The target was COP9 signalosome subunit 2, with this sequence: MYTEQKNNKALKKLYEQAQQAIQSKSAIPHPLILGVIRECGGKMHLREGQFDRAHTDFFEAFKNYDESGSPRRITCLKYLVLANMLIRMNKKLLR

The starting binder was an antibody Fv, with its heavy chain (HC) and light chain (LC) each numbered sequentially: VH: DVQLQESGPSLVKPSQTLSLTCSVTGDSIALDPWSWIRKFPGNRLEYMGYVFSERSTGYNPSLKSRISITRDTSKNQYYLDLNSVTTEDTATYYCANIFLDYWGQGTLVTVSA VL: DIVLTQSPATLSVTPGNSVSLSCRASQSVLSYLHWYQQKSHESPRLLIKAASTRLSGIPSRFSGSGSGTDFTLSINSVETEDFGMYFCQQDFSSPTTFGGGTKLEIK

Folding the sequences together gives this model.
Amino acid sequence: MYTEQKNNKALKKLYEQAQQAIQSKSAIPHPLILGVIRECGGKMHLREGQFDRAHTDFFEAFKNYDESGSPRRITCLKYLVLANMLIRMNKKLLR
Amino acid sequence: DVQLQESGPSLVKPSQTLSLTCSVTGDSIALDPWSWIRKFPGNRLEYMGYVFSERSTGYNPSLKSRISITRDTSKNQYYLDLNSVTTEDTATYYCANIFLDYWGQGTLVTVSA
Amino acid sequence: DIVLTQSPATLSVTPGNSVSLSCRASQSVLSYLHWYQQKSHESPRLLIKAASTRLSGIPSRFSGSGSGTDFTLSINSVETEDFGMYFCQQDFSSPTTFGGGTKLEIK
């Protein structure tokens, strides 16, 4: 738990830095690279309970992997469905 | 209890746009992507594409210039538009979820003069 | 596109006998290979996902095997309700593609 929490904070920082570097350089990274970044971001947001953000990340990962033809898109779909379920459960609990 | 049902015309003339509706019941379409598939005479199946939102679609490259898949979450429906059809577009059209484990019943569309 | 070649095109069998249906991919799809049944006037029904995982509610007489490029759907002791078309499908690479099908018919 403690070690995982430290790794999550470092991972979040790296994710945000990668996103800013991509935007500022106007580079066009290969969709596979974009897919990996968003998949990692989705997993990070799931661990932090940010289910809406995780859902967005996994869909963007899916879209990028699909454009590159990667089978990793299938894994992202499973995570997308999980995030969807968690969003729905969270809304029920808040009622 | 997810159910999908295709609806639309069964006959379309060449050069027109083929337009179909998929009505989904038992679950919301809002947070998942949804697919269209067709089966030609002779049993060849073709994945056509999916829609997630107006800006988030994925199309088979073979159809890219002619296909549009859209949705209306308030009606829980999504749509297929295939432009400039020919007799080679005669097929049974299915809607399905992204994993292709829930399918509609299919609707035969004939393209004929 | 990954081409899936199914053989034979038609399989005639007496109920009670066993059959094997072949699906060959033009390049490796690992285990991203799925099997569907389609009876007349019905939509496709997913039987086996990921080469060998039978879906809930599918009879145990159906089994799948293989990986890479060569895949087999086996039906032990074919029953009369098993007659129809069988398709393989890959989702390893986009676009998803299907095999040409095997028709299973009564002998």

All structures and effects on binding came from computation, and none was measured in an experiment.

The first step, HC p.Pro33Val in CDR-H1, was predicted to diminish binding relative to the starting design, our initial baseline. The proline had rested against Leu80 of the target. Valine is also small and nonpolar, but it lacks the ring that restrains the backbone, so the loop may have depended on proline for its shape. The variant could not be placed reliably on the target, and the baseline stayed as it was.

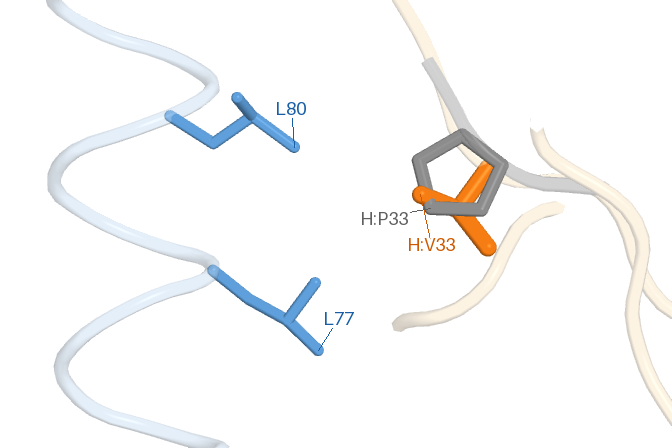
HC p.Pro33Val near target Leu77 and Leu80, with the old side chain in gray, the new one in orange and the target's residues in blue. Only one of the repeated predictions is pictured each time, with dashes for its possible hydrogen bonds; the discussion ignores those that don't recur across predictions.

In CDR-H3, HC p.Phe99Ser was predicted to diminish binding sharply. Consider what the phenylalanine had been doing: its ring lay across target Leu77, Lys78 and Val81, along one face of a helix. A small, polar serine could hardly cover that largely nonpolar surface. That was the likely cost, although the model gave no trustworthy view of the new complex. Phenylalanine stayed.

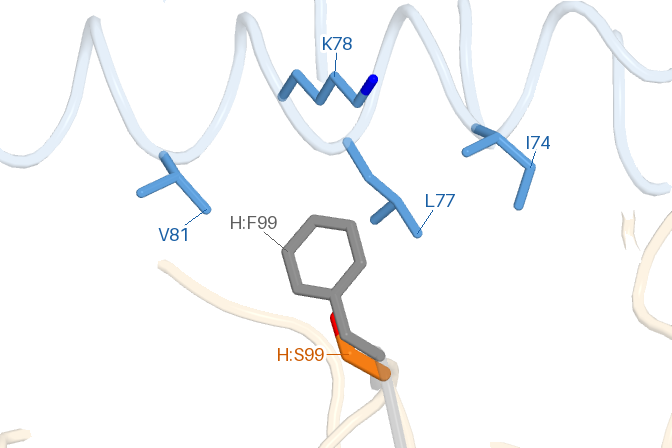
HC p.Phe99Ser with target Ile74, Leu77, Lys78 and Val81.

Next came HC p.Asp32Glu in CDR-H1, which left predicted binding essentially unchanged. Aspartate had made a hydrogen bond to target Asn84. Glutamate, longer by one methylene, kept that bond and also reached target Val81. Elsewhere, HC Pro33 came against target Leu77, and HC Tyr50 against target Asp66. These added contacts brought no clear benefit, and the mutation was not carried forward.

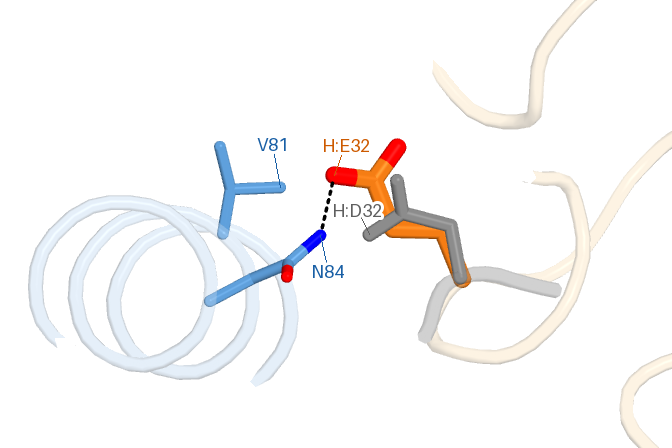
HC p.Asp32Glu beside target Val81 and Asn84.

Over on the light chain, LC p.Ser93Leu in CDR-L3 was predicted to diminish binding. The serine had only grazed target Gly69 and Arg73, so its contacts offered little explanation, and the leucine variant had no dependable structure to inspect. Perhaps a larger, nonpolar side chain was hard to accommodate in this part of the loop. The baseline kept its serine.

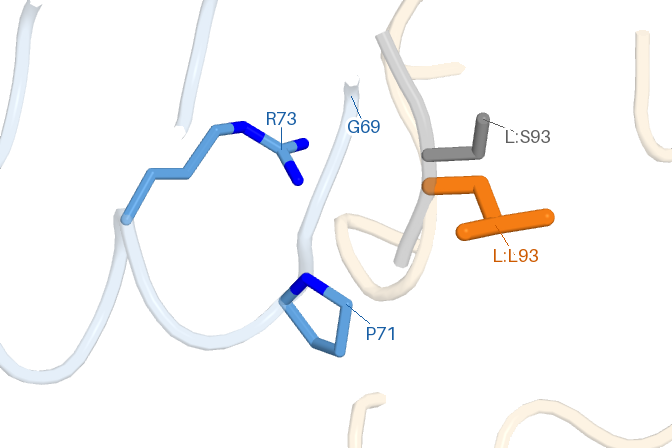
LC p.Ser93Leu with target Gly69, Pro71 and Arg73.

Further along the same loop, the calculations indicated that LC p.Thr96Ser would diminish binding. Threonine had made only glancing contact with target Arg73, and serine preserved the hydroxyl while giving up a methyl group. No convincing arrangement of the complex emerged. The branched side chain may have helped support the loop, but the target contacts did not account for the loss. The mutation was dropped.

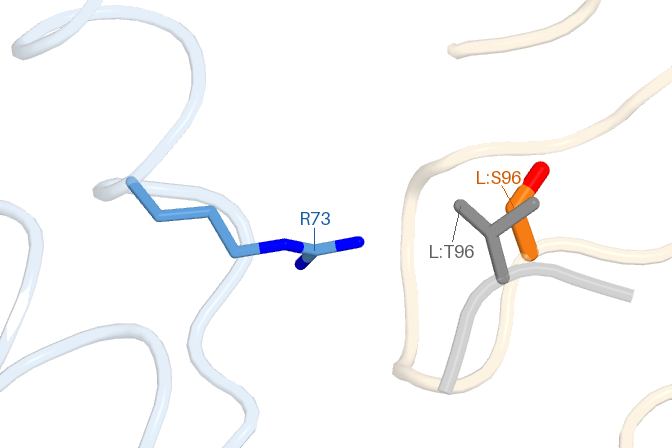
LC p.Thr96Ser next to target Arg73.

For LC p.Ser94Trp, also in CDR-L3, the prediction was greatly diminished binding. This serine had formed hydrogen bonds with target Asp66 and Arg73, a charged spot well suited to a compact hydroxyl group. Tryptophan removed that hydroxyl and brought in a large ring system. Its placement remained uncertain, but it probably could not reproduce the close polar fit, and serine was retained.

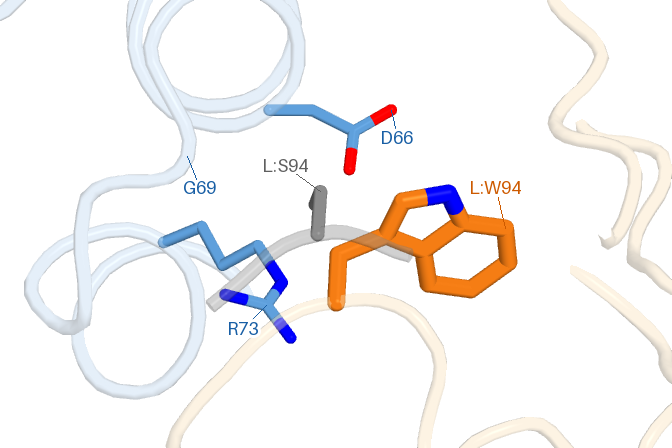
LC p.Ser94Trp among target Asp66, Gly69 and Arg73.

The following step, LC p.Tyr32Met in CDR-L1, was predicted to boost binding. Tyrosine had leaned on target Pro71 and Ile74, and methionine touched the same residues. A flexible, nonpolar chain may have followed that surface more comfortably than a rigid ring. There was also a change across the interface, where the backbone of HC Leu31 gained a hydrogen bond to target Asn84, so the benefit need not have been entirely local. The design with LC Met32 became the baseline.

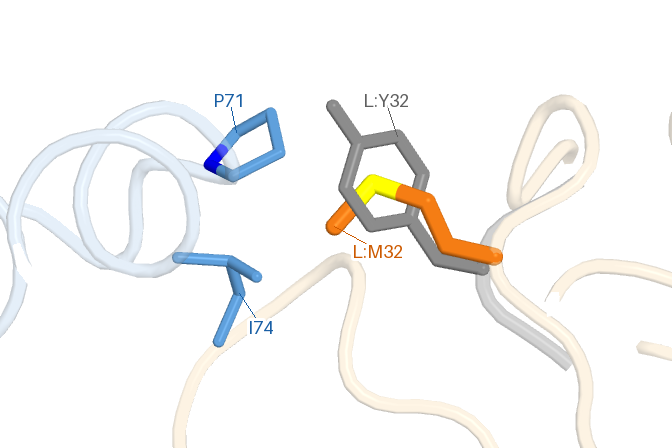
LC p.Tyr32Met against target Pro71 and Ile74.

On that background, LC p.Ser93Phe was predicted to diminish binding severely. In the new baseline, the backbone of LC Ser93 formed a hydrogen bond to target Arg73. Phenylalanine has the same backbone atoms, but its bulk could have pushed them out of position. This was an inference, since the variant yielded no reliable complex, though it agreed with the earlier leucine result. Serine remained in place.

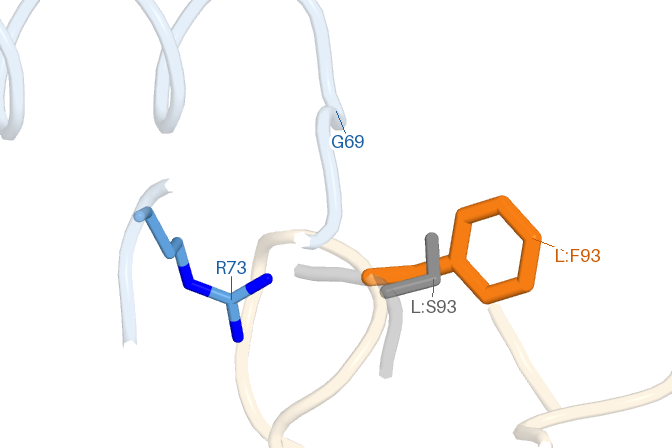
LC p.Ser93Phe near target Gly69 and Arg73.

At the neighbouring position, LC p.Phe92Val diminished binding in the model. Phenylalanine had covered target Pro71 while its backbone made a hydrogen bond to target Arg73. Valine still touched Pro71, and LC Leu30 now did too, but the backbone bonds to Arg73 from LC positions 92 and 93 disappeared. So did the bond from HC Leu31 to target Asn84. The aromatic ring seemed to help seat the loop so that its backbone could meet the arginine, and it was kept.

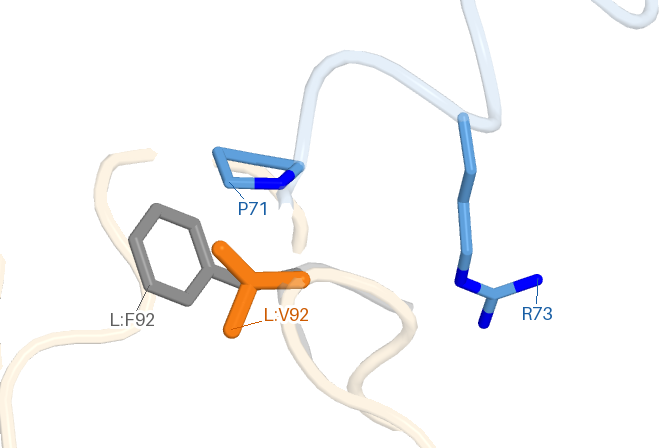
LC p.Phe92Val with target Pro71 and Arg73.

Then came LC p.Ser94Gly, which was predicted to diminish binding by a wide margin. In this baseline the serine was hydrogen bonded to target Asp66. Glycine offered no side chain and more backbone freedom, and the variant's position on the target was unresolved. Recall that tryptophan had also fared badly here. Crowding could not explain both results, whereas the missing hydroxyl could. The baseline did not change.

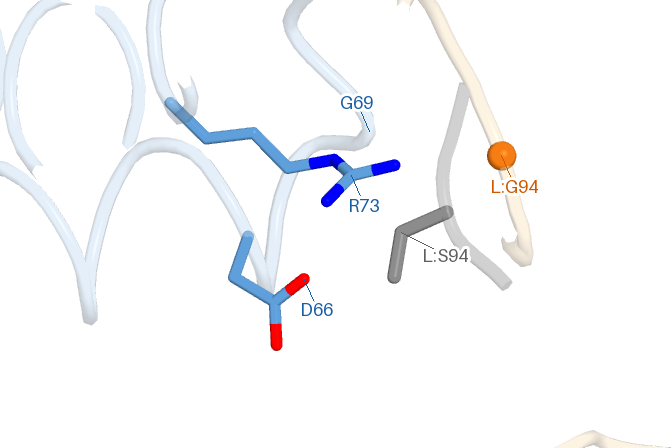
LC p.Ser94Gly alongside target Asp66, Gly69 and Arg73.

Back in CDR-H1, HC p.Leu31Gly was predicted to boost binding. Leucine had lain against target His55 and Asn84, with backbone hydrogen bonds to both. Glycine retained only the backbone bond to His55. The design thus improved while giving up contacts, and the contacts alone could not say why. Possibly the leucine had been an awkward fit, or glycine let the loop adopt a less strained shape. HC Gly31 joined LC Met32 in the baseline.

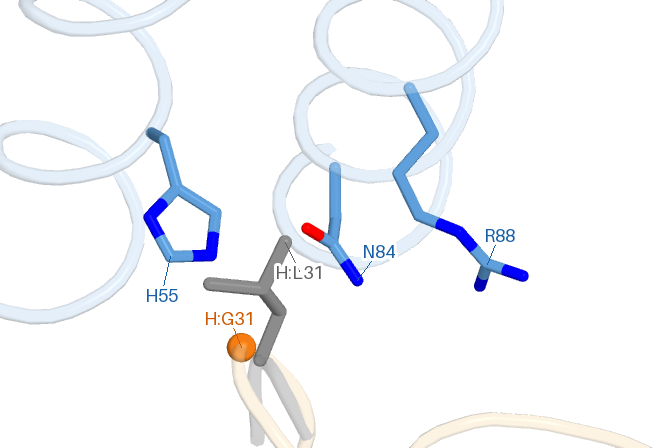
HC p.Leu31Gly with target His55, Asn84 and Arg88.

One residue along, HC p.Asp32Leu boosted predicted binding. The aspartate's hydrogen bond to target Asn84 gave way to nonpolar contact with target Leu80 and Val81. Meanwhile, HC Phe52 lost a contact with target Leu80, and LC Ser94 lost a hydrogen bond to target Arg73. Remember that glutamate, on an earlier baseline, had also reached Val81 without benefit. The likely lesson was that this patch preferred a hydrophobic partner to a carboxylate, which is costly to remove from water. HC Leu32 was carried forward with the two earlier mutations.

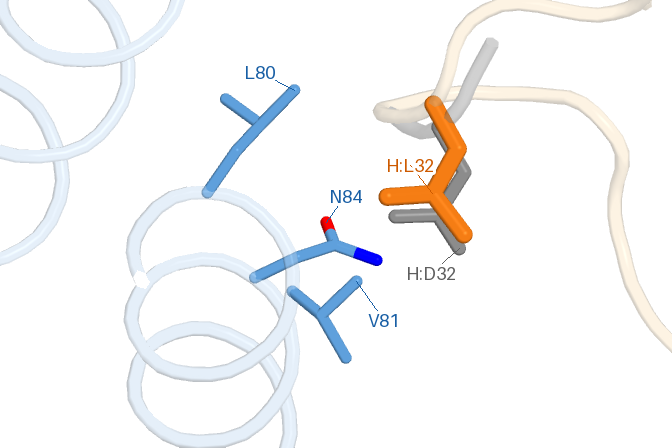
HC p.Asp32Leu beside target Leu80, Val81 and Asn84.

In CDR-H2, the computed effect of HC p.Phe52Leu was to diminish binding. Phenylalanine had spanned target His55 and Phe59, while leucine reached only Phe59. HC Leu32 also slipped away from target Leu80. Hydrophobic character alone was apparently insufficient here, and a broad, flat ring seemed the better match for these aromatic neighbours. The mutation was set aside.

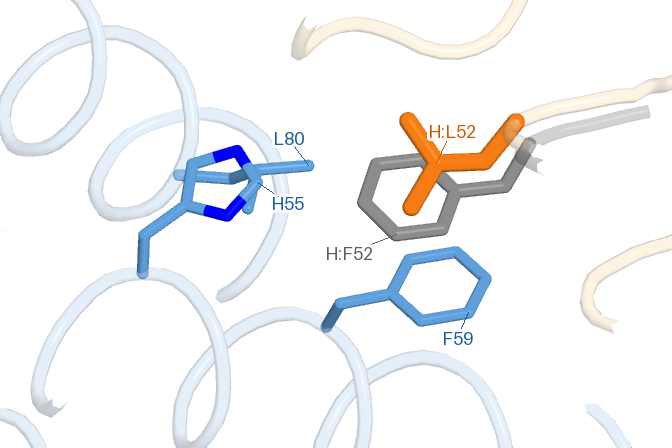
HC p.Phe52Leu with target His55, Phe59 and Leu80.

With HC p.Pro33Arg in CDR-H1, binding was predicted to diminish steeply. By now the proline was nestled against both Leu77 and Leu80 of the target. Arginine would have brought a long, charged side chain to that hydrophobic spot while also releasing the backbone restraint. Either could have mattered, and without a credible model of the bound variant they could not be separated. Proline stayed.

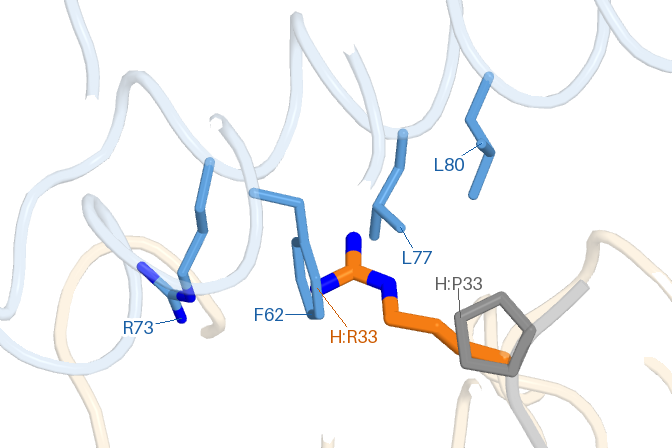
HC p.Pro33Arg, with the variant laid onto the baseline's pose, near target Phe62, Arg73, Leu77 and Leu80.

At the same site, HC p.Pro33Gly was expected from the calculations to diminish binding greatly. Where proline had met the target's leucines, glycine made no persistent contact. The surroundings shifted as well. HC Tyr50 left target Phe59 to touch and hydrogen bond with target Asp66, HC Phe52 exchanged target His55 for Leu80, and HC Leu32 lost its hold on that leucine. Taken together, valine, arginine and glycine suggested that proline supplied both a compact nonpolar surface and a loop shape that organized its neighbours. The baseline again kept it.

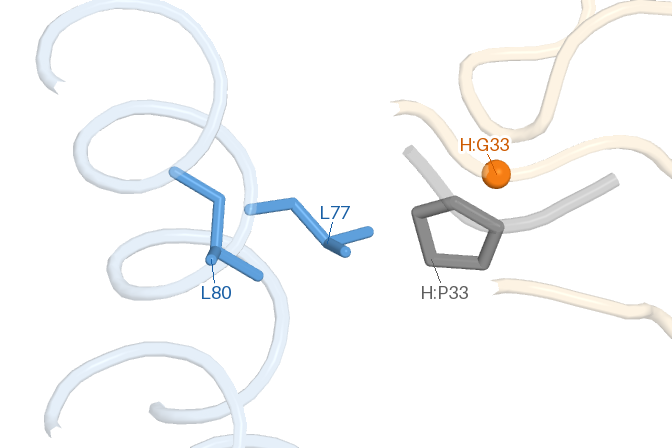
HC p.Pro33Gly next to target Leu77 and Leu80.

HC p.Gly31Leu, which restored the original CDR-H1 residue, was predicted to diminish binding strongly. Leucine kept glycine's backbone hydrogen bond to target His55 and again pressed against target His55 and Asn84, while HC Pro33 gained contact with target Phe59. Those additions did not explain the loss. Still, glycine had now been preferred with either aspartate or leucine at HC position 32, consistent with a side chain at position 31 straining the loop or its fit. Glycine was retained.

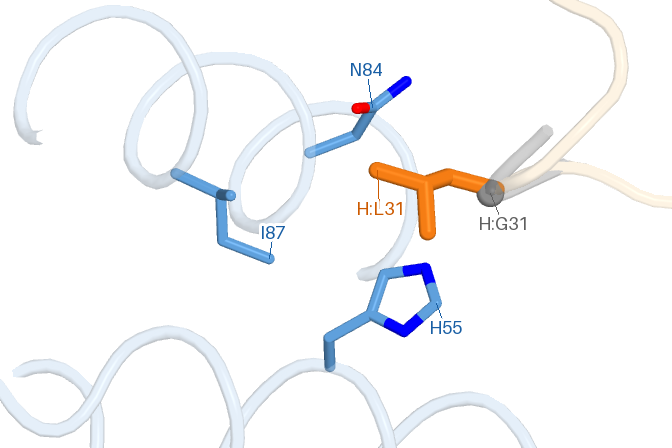
HC p.Gly31Leu with target His55, Asn84 and Ile87.

The best design overall therefore combined LC p.Tyr32Met, HC p.Leu31Gly and HC p.Asp32Leu. It was predicted to bind far better than the starting antibody, and its interface was modelled with confidence.

Its sequence was: VH: DVQLQESGPSLVKPSQTLSLTCSVTGDSIAGLPWSWIRKFPGNRLEYMGYVFSERSTGYNPSLKSRISITRDTSKNQYYLDLNSVTTEDTATYYCANIFLDYWGQGTLVTVSA VL: DIVLTQSPATLSVTPGNSVSLSCRASQSVLSMLHWYQQKSHESPRLLIKAASTRLSGIPSRFSGSGSGTDFTLSINSVETEDFGMYFCQQDFSSPTTFGGGTKLEIK

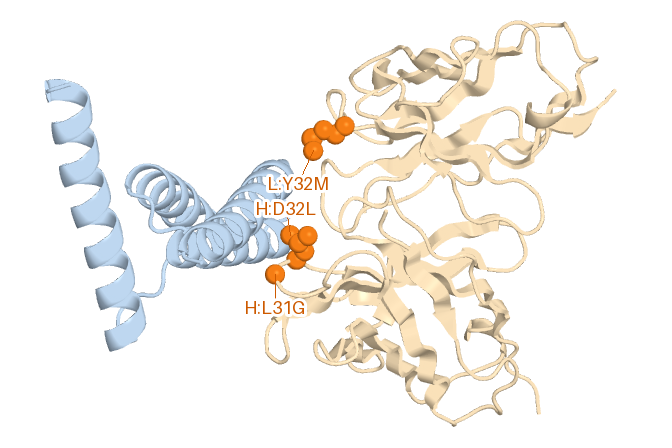
The whole final complex, with the target in pale blue, the binder in pale orange and the side chains that differ from the start as orange spheres.

So what did this target want from a binder? Along its helical surface at Leu77, Leu80 and Val81, the predictions favored hydrophobic partners: leucine at HC 32, proline at HC 33 and phenylalanine at HC 99. They favored an aromatic ring at HC 52 against target His55 and Phe59, and glycine at HC 31, where the backbone alone engaged His55. Around target Pro71 and Ile74, they preferred methionine at LC 32, with phenylalanine at LC 92 covering the proline.

The charged patch called for different chemistry. There the predictions favored a CDR-L3 whose backbone at LC 91 to 93 met target Arg73, with a small serine at LC 93, a serine at LC 94 to bond with target Asp66, and threonine at LC 96. A salt bridge from HC Asp27 to target Arg88 and packing by HC Tyr50, Ser56 and Ile98 completed the modelled interface, although no step tested those residues. The changes to avoid, according to these predictions, were adding bulk at HC 31 or LC 93, replacing the serine at LC 94 or the proline at HC 33, and trading the interface phenylalanines for smaller side chains.